# Tuning a minibinder against enamine/imine deaminase

The target, enamine/imine deaminase: MHWSGKIYWTEHRTRGQAEASDDRRTEGHAVTVHRRIRPFNTRDTYPEQNLDNDLCQAVVANGTVYVRGQIGQDLDTSESVGIGDVAAQAEQAMANITMLLEEAGSRMEHLVKLTIYLVDPRYREAVYRTVGRWTKGVHPISTGVVVSALARPEWLCEIDAVAVIPEEEK

The starting minibinder, 73 residues long: LGEEEIREVMERLRNGEISEDEAFDELFDIFKENLDGPKKIVYAYIIFREITEDPDFDPDEFVELMKELDAAN

Structure prediction before any mutation:
């Protein structure tokens, strides 16, 4: 795509984690602190949705991570992954969740809950097989529901997540 | 990378001893331990699906692609 300038979006991703900070822990009092992971406007990150909303991919509050519903899009580039292939879309969604949890200071092992949206009940087995690989041994709560559609007709599943950041694990 | 383990899974798949789903379940465990990050696992899955569309796929071709993926940034 670009010539030699294969540079380094990795730096931008890492810096985004470092920036999610300043509202917390101001004076040693126990206060509720929100940390925003990958804030964005939908106009910029998901232009295909034709929306104008200030959102985040994840938010940390009171030691809990809330992850926005993830779909079959690369989290860094917004390129579609697995059009027509619900298992590939679920793979990408779970990879996105893993990345967001780690950016928030958590891990998949600390996952508490998934909510799984499907556009067809026949996709359930493929999606849950994929999810099961990523959550082996974790035992999260899981709610799966079938919906009439997601934001785009090519999106066959969407997965949101809640996790905790354990204090003992520095 | 677990190249021999990957090859053995792919050989069992080509020989009809395991299904595609069973094969990738085994590969996922290898990749989680050996590939650097979740993005590489997604790429591995996509390559796996493309290669296995041909029932006479070459396991060594898949192993070489995984070595390239492992080395990539």
């Amino acid at each position: 795509m670009h010539w030699s300038g294969k540079i380094y979006w990795t730096e931008h991703r890492t810096r985004g984690q470092a920036e999610a900070s300043d509202d917390r822990r101001t004076e040693g009092h126990a206060v509720t602190v929100h940390r925003r992971i990958r804030p964005f406007n939908t106009r910029d990150t998901y232009p295909e949705q034709n929306l104008d909303n200030d959102l985040c991919q994840a938010v940390v509050a009171n030691g809990t991570v809330y992850v926005r519903g993830q779909i079959g899009q690369d989290l860094d580039t917004s390129e579609s992954v697995g059009i027509g292939d619900v298992a590939a879309q679920a793979e990408q969604a779970m990879a996105n969740i893993t990345m967001l949890l780690e950016e928030a200071g958590s891990r998949m092992e600390h996952l508490v809950k998934l909510t799984i949206y499907l556009v067809d009940p026949r996709y359930r087995e493929a999606v849950y097989r994929t999810v099961g690989r990523w959550t082996k041994g974790v035992h999260p709560i899981s709610t799966g529901v079938v919906v009439s559609a997601l934001a785009r007709p090519e999106w066959l599943c969407e997965i949101d997540a809640v996790a905790v950041i354990p204090e003992e694990e520095k | 990378l677990g190249e021999e383990e990957i090859r053995e899974v792919m050989e069992r798949l080509r020989n009809g001893e395991i299904s595609e789903d069973e094969a990738f379940d085994e590969l996922f465990d290898i990749f989680k331990e050996n590939l650097d990050g979740p993005k590489k696992i997604v790429y591995a899955y996509i390559i796996f699906r493309e290669i296995t569309e041909d029932p006479d796929f070459d396991p060594d071709e898949f192993v070489e692609l995984m070595k390239e993926l492992d080395a990539a940034n």

The site mixes charged and nonpolar surfaces. The binder's helix 2 lies against target R129, R133, W134 and K136. Its helix 3 runs along a target helix spanning A87 to M99 and reaches acidic loop residues nearby.

All structures here are computer models, and every effect on binding is predicted from them rather than measured. Each trial makes substitutions in the baseline, the best design so far, and is compared with it.

## 1. E22D/I46Y

Problem: Binder E22 only grazes target R129, and binder I46 has little contact with target V81. What does E22D/I46Y do?

Solution: The design is predicted to bind better and becomes the baseline. D22 forms a salt bridge with R129, while Y46 packs against target W3, G5 and Y8 and hydrogen-bonds to Q92. Neighboring helix 3 residues gain contacts too, though binder K39 loses its bridge to target D74. Tyrosine's ring and hydroxyl seem suited to this mixed surface, but either substitution could drive the gain.

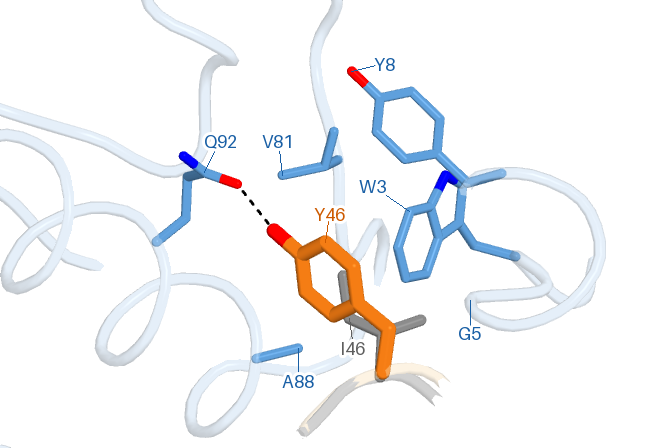
I46Y near target W3, Y8 and Q92 (blue), with the old side chain gray, the new one orange and the old binder laid onto the new pose. The close-ups each come from a single predicted structure, whose polar contacts are dashed; the description keeps to bonds found in a majority of the models.

## 2. E50Q/E61D

Problem: Binder E50, in helix 3, hydrogen-bonds to target S4 and the backbone of G5 and K6. Binder E61, in helix 4, pairs with K6's charge. How does E50Q/E61D fare?

Solution: Predicted affinity holds about steady, and the baseline stays. Q50 keeps the hydrogen bonds to S4 and K6, while the shorter D61 loses the salt bridge, suggesting that it contributes little.

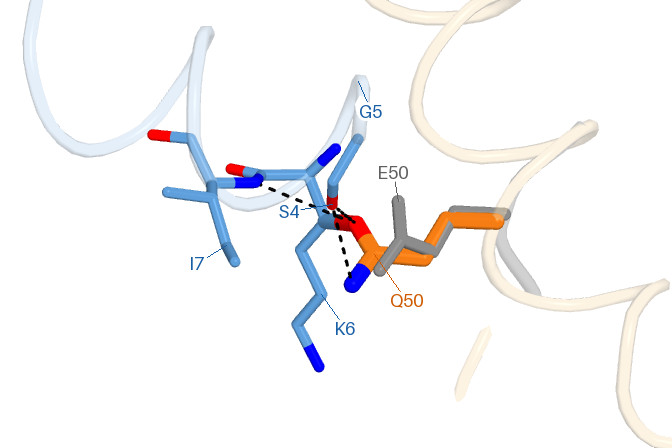
E50Q beside target S4, G5 and K6.

## 3. D25R/L69E

Problem: Binder D25, in helix 2, forms salt bridges with target R129 and R133. Binder L69, in helix 4, rests on target W9. What follows from D25R/L69E?

Solution: Predicted affinity falls sharply. R25 sits near the similarly charged target K136, E69 leaves W9, and binder D22 loses its salt bridge. Both charge repulsion and lost hydrophobic packing probably contribute.

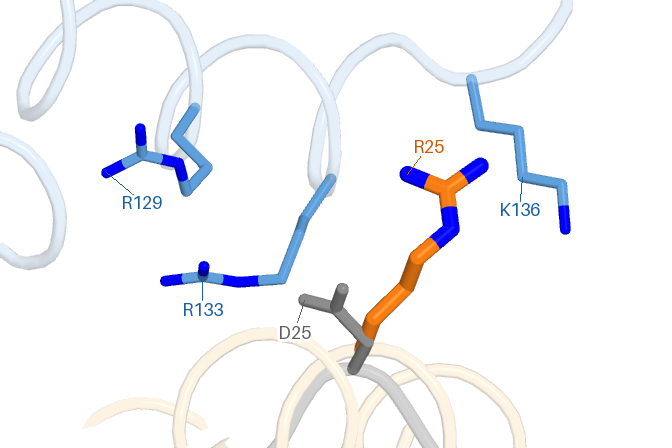
D25R with target R129, R133 and K136.

## 4. K39F/E53S

Problem: In the binder's helix 3, K39 pairs with target D76 and E53 hydrogen-bonds to target H2. What happens with K39F/E53S?

Solution: This variant is predicted to bind far worse. F39 packs against target W3, L75, A95 and M99, but S53 makes no lasting contact, the binder shifts, and its Y46 loses some packing. The new nonpolar contacts apparently cannot repay those losses and the missing salt bridge.

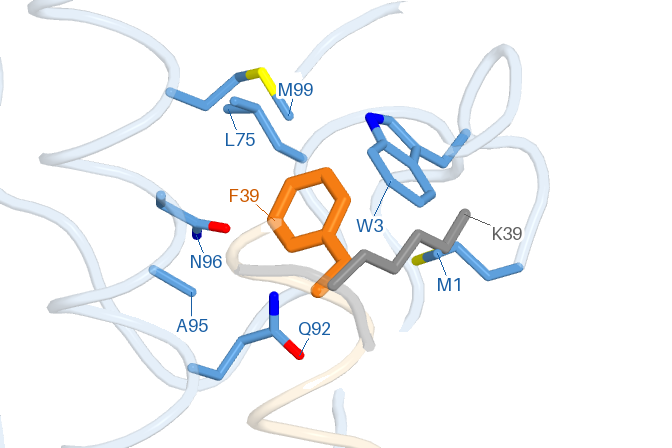
K39F among target W3, L75, A95 and M99, with the old binder laid onto the new pose.

## 5. F28Q/I41K

Problem: Binder F28, in helix 2, lies against target R133 and W134, and binder I41 meets W134 from helix 3. What is the effect of F28Q/I41K?

Solution: The pair is predicted to impair binding severely. The binder cannot be placed reliably, so its new contacts are unknown. The target tryptophan likely needs nonpolar neighbors.

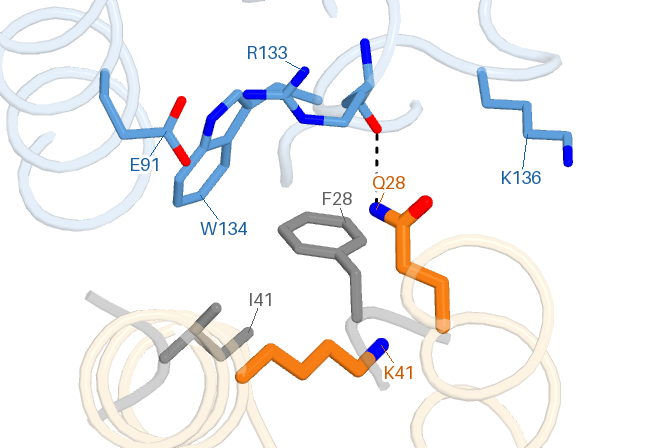
F28Q/I41K near target R133 and W134.

## 6. P38A/Y43N

Problem: In the binder's helix 3, P38 touches target A95, T98, M99 and W134, and Y43 touches target Y8 and W9. Where does P38A/Y43N lead?

Solution: Predicted affinity rises, making this the new baseline. A38 retains A95, T98 and W134, and N43 retains W9. Alanine's methyl group seems sufficient for its spot, but the contacts do not explain the gain.

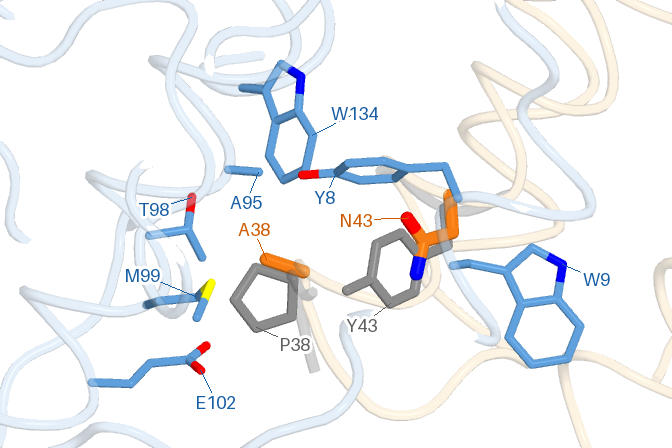
P38A/Y43N with target W9, A95, T98 and W134.

## 7. Y45K/E68G

Problem: Binder Y45, in helix 3, covers target A88 and E91, while binder E68, in helix 4, has no stable target partner. How does Y45K/E68G compare?

Solution: It is predicted to bind much worse. The binder shifts, and K45 forms a salt bridge with E91 but approaches the positive target R133. Repulsion and loss of the ring may outweigh the bridge, and glycine may weaken helix 4.

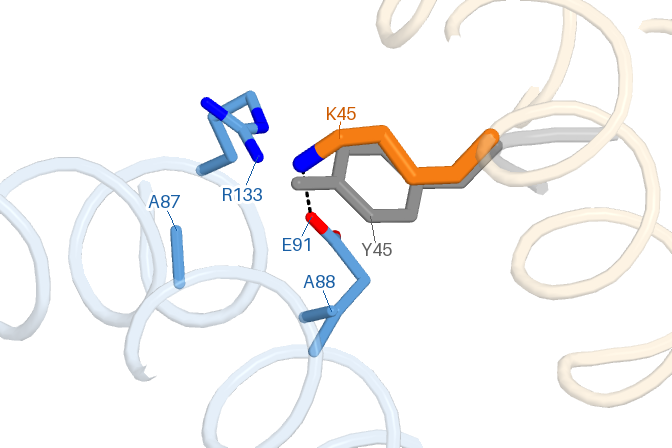
Y45K beside target A88, E91 and R133.

## 8. I51L/E61K

Problem: Binder I51, in helix 3, brushes target K6, the salt-bridge partner of binder E61. What does I51L/E61K change?

Solution: Predicted affinity is essentially unchanged, so the baseline stands. The binder shifts, and neither new residue holds a target contact. Again, the K6 salt bridge looks dispensable.

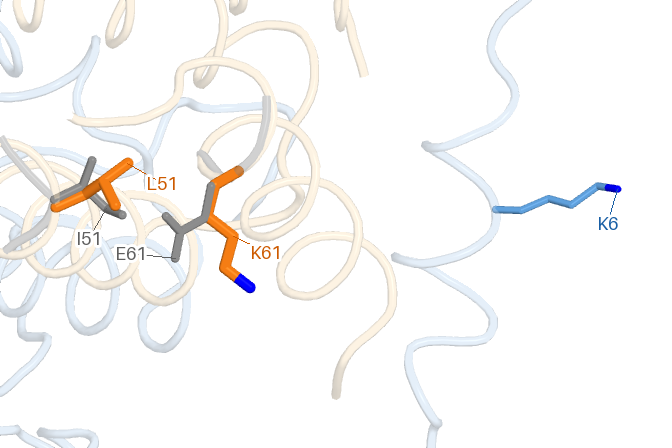
I51L/E61K with target K6.

## 9. A38L/N73S

Problem: Binder A38 nestles against target A95, T98 and W134, and the binder's terminal N73 skims target R15. What comes of A38L/N73S?

Solution: Predicted affinity falls steeply, and no dependable model of the complex emerges. Leucine may be too large for a space that accepts alanine or proline, though N73S is not tested alone.

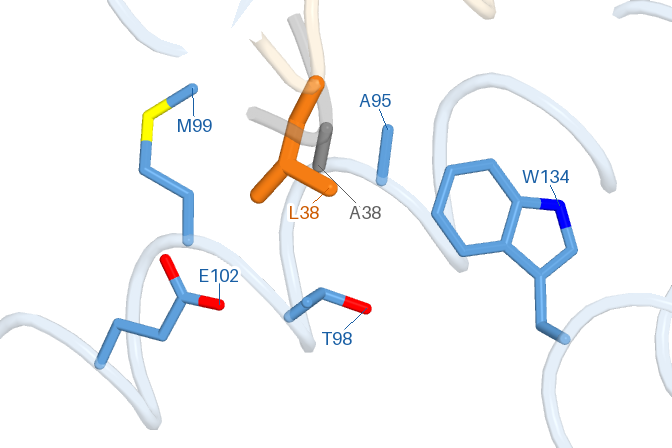
A38L among target A95, T98 and W134.

## 10. D21Q/Y46A

Problem: Binder D21, in helix 2, leans on target R129. Binder Y46 contacts target G5, Y8 and V81 and hydrogen-bonds to Q92. How does D21Q/Y46A do?

Solution: It is predicted to bind worse. Q21 adds a hydrogen bond to R129, but A46 loses hold of the target and the binder shifts. The missing tyrosine is the likelier cause.

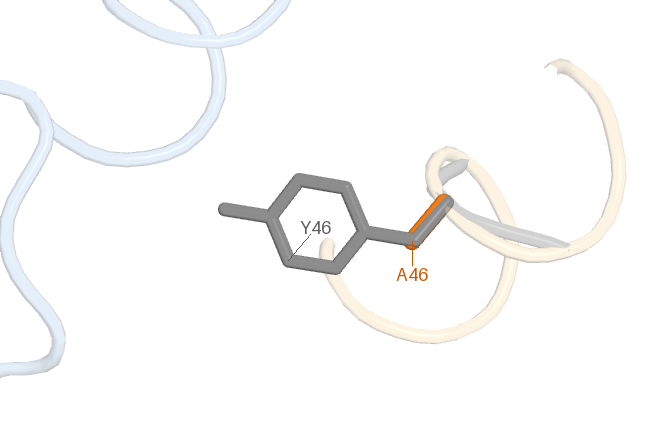
Y46A, with the old binder laid onto the new pose and no target residue near enough to draw.

## 11. A38R/V42A

Problem: Binder A38 meets target A95, T98 and W134. One turn along, binder V42 meets target E91, Q92 and A95. What does A38R/V42A bring?

Solution: These substitutions are predicted to impair binding greatly, leaving the binder's placement uncertain. Arginine plausibly crowds position 38, as leucine may, while alanine at 42 offers less packing surface.

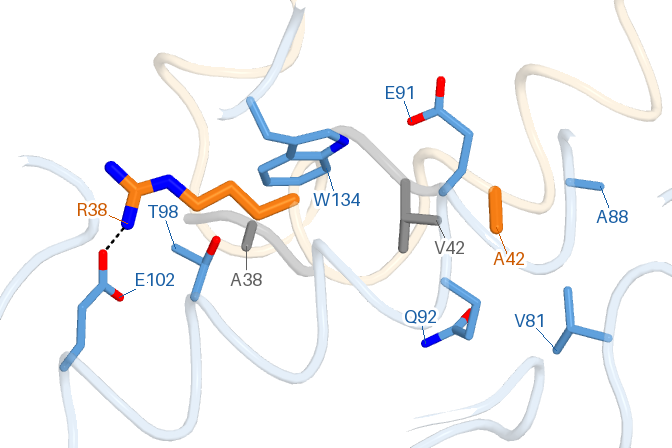
A38R/V42A near target E91, Q92, T98 and W134.

## 12. F28W/N73D

Problem: Binder F28 rests on target R133 and W134, and binder N73 just reaches target R15. What happens with F28W/N73D?

Solution: Predicted affinity falls. W28 keeps the packing and adds a hydrogen bond to R133's backbone, but binder D25 loses its packing against R133, and D73 has no lasting contact. The larger ring may disturb its neighbors.

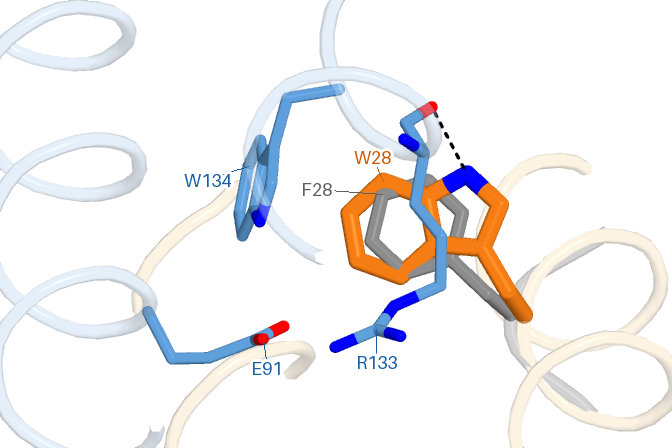
F28W beside target E91, R133 and W134.

## 13. F28Y/I51S

Problem: With binder F28 against target R133 and W134, and binder I51 grazing target K6, how does F28Y/I51S fare?

Solution: The design is predicted to bind far worse. Y28 keeps the same partners and S51 loses only a marginal touch, so the contacts do not explain the drop. The added hydroxyl at 28 may be costly to bury, or serine may destabilize helix 3.

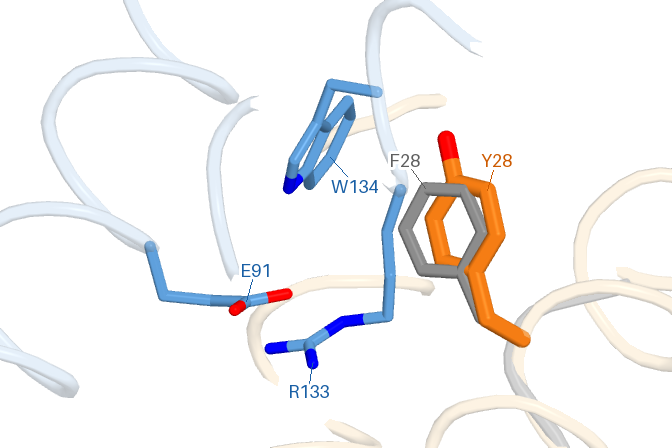
F28Y with target E91, R133 and W134.

## 14. D22E/Y46I

Problem: Binder D22 pairs with target R129, and binder Y46 engages target G5, Y8, V81 and Q92. What does restoring the starting residues with D22E/Y46I do?

Solution: Predicted affinity falls a long way. The binder shifts, E22 hardly reaches R129, and I46 only brushes target V81 and A88. This mirrors trial 1, again without separating the substitutions.

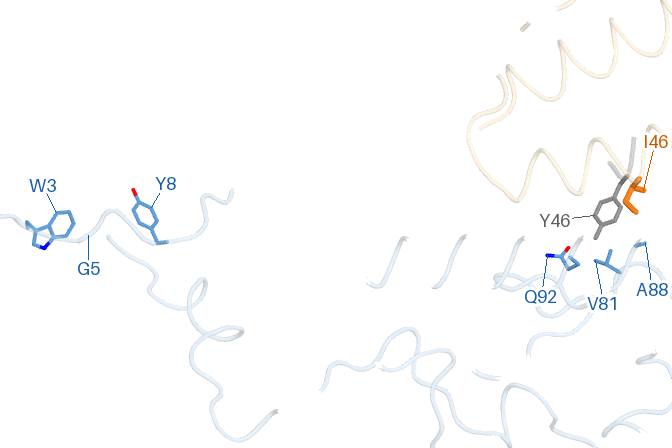
Y46I near target Y8, V81, A88 and Q92.

## 15. D21W/Y45H

Problem: Binder D21 touches target R129, and binder Y45 lies over target A88 and E91. What is the result of D21W/Y45H?

Solution: The pair is predicted to impair binding heavily. W21 spreads over target A87, A126 and R129, and H45 keeps tyrosine's partners, but the binder moves. Added bulk at 21 or the smaller ring at 45 could spoil the fit.

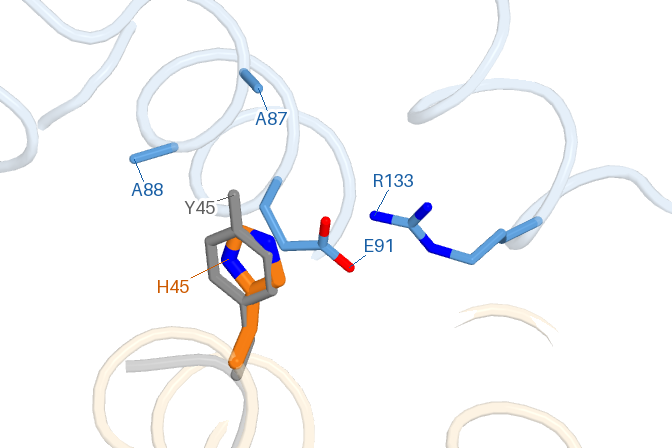
Y45H beside target A87, A88 and E91.

## 16. F24Y/K39R

Problem: Binder F24, in helix 2, sits against target R133, and binder K39 pairs with target D76. How does F24Y/K39R compare?

Solution: It is predicted to bind about equally well, and the baseline is kept. Y24 adds a hydrogen bond to target E91, while R39 bridges target D74 and D76 and touches M99. The new polar contacts may only repay the cost of displacing water.

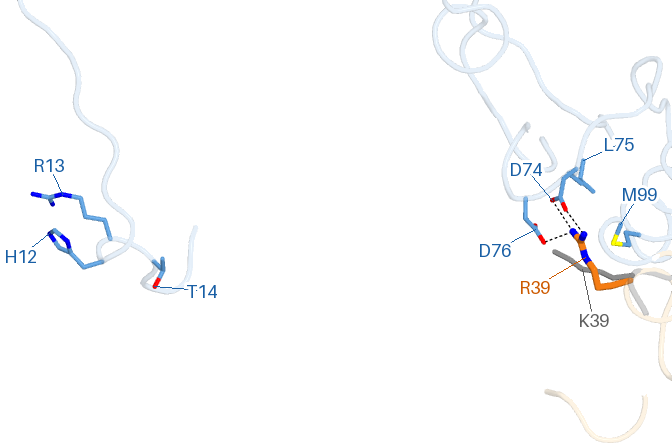
K39R with target D74, D76 and M99.

## 17. Y45H/R49Q

Problem: In the binder's helix 3, Y45 covers target A88 and E91, and R49 forms a salt bridge with target D85. What does Y45H/R49Q do?

Solution: Predicted affinity falls sharply. H45 hydrogen-bonds to E91 but leaves A88, and Q49 scarcely meets D85. The binder shifts, and its Y46 loses the hydrogen bond to target Q92. The tyrosine at 45 and the salt bridge may together position helix 3.

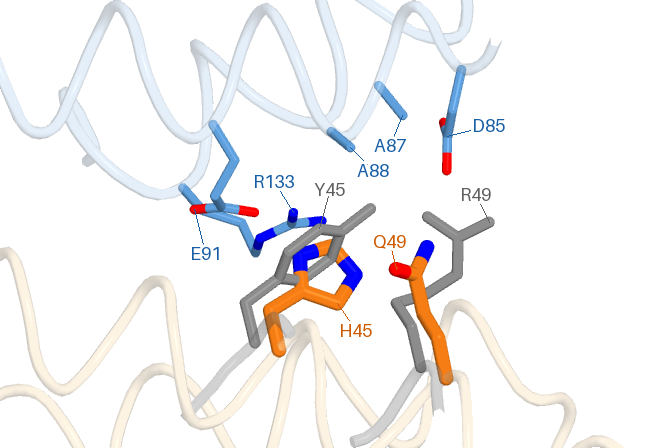
Y45H/R49Q near target D85, A88 and E91.

## What this target wants

The best design comes from trial 6, carries E22D/P38A/Y43N/I46Y, and is predicted to bind far better than the start.

Its sequence: LGEEEIREVMERLRNGEISEDDAFDELFDIFKENLDGAKKIVNAYYIFREITEDPDFDPDEFVELMKELDAAN

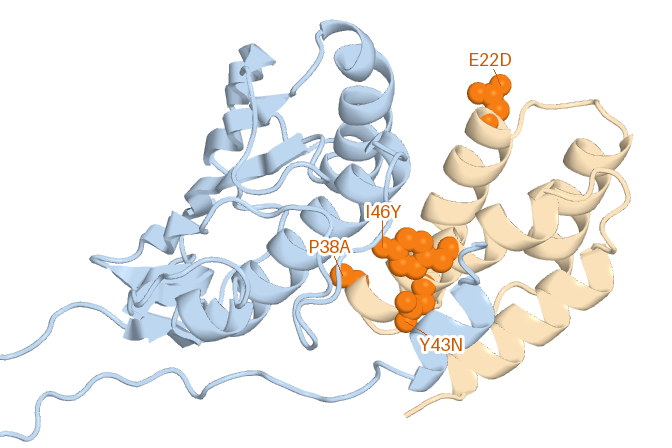
The final complex, with the target pale blue, the binder pale orange and side chains that differ from the start as orange spheres.

Because substitutions come in pairs, preferences at single positions are inferences. On the binder's helix 2, the predictions favor aspartates at 22 and 25, facing target R129 and R133. They also favor phenylalanine at 28, joining the nonpolar binder I41 around target W134.

On helix 3, they favor a small residue at 38, valine at 42 and tyrosines at 45 and 46 for close packing, with positive side chains at 39 and 49 facing target D76 and D85. Asparagine suffices at binder position 43, and positions 24, 50 and 61 tolerate the substitutions tried.

The predictions argue against bulk at 38, positive charge at 25 or 45, and replacing binder F28, even with another aromatic. They do not reliably reward extra contacts, especially when the binder shifts and gives up packing it already has.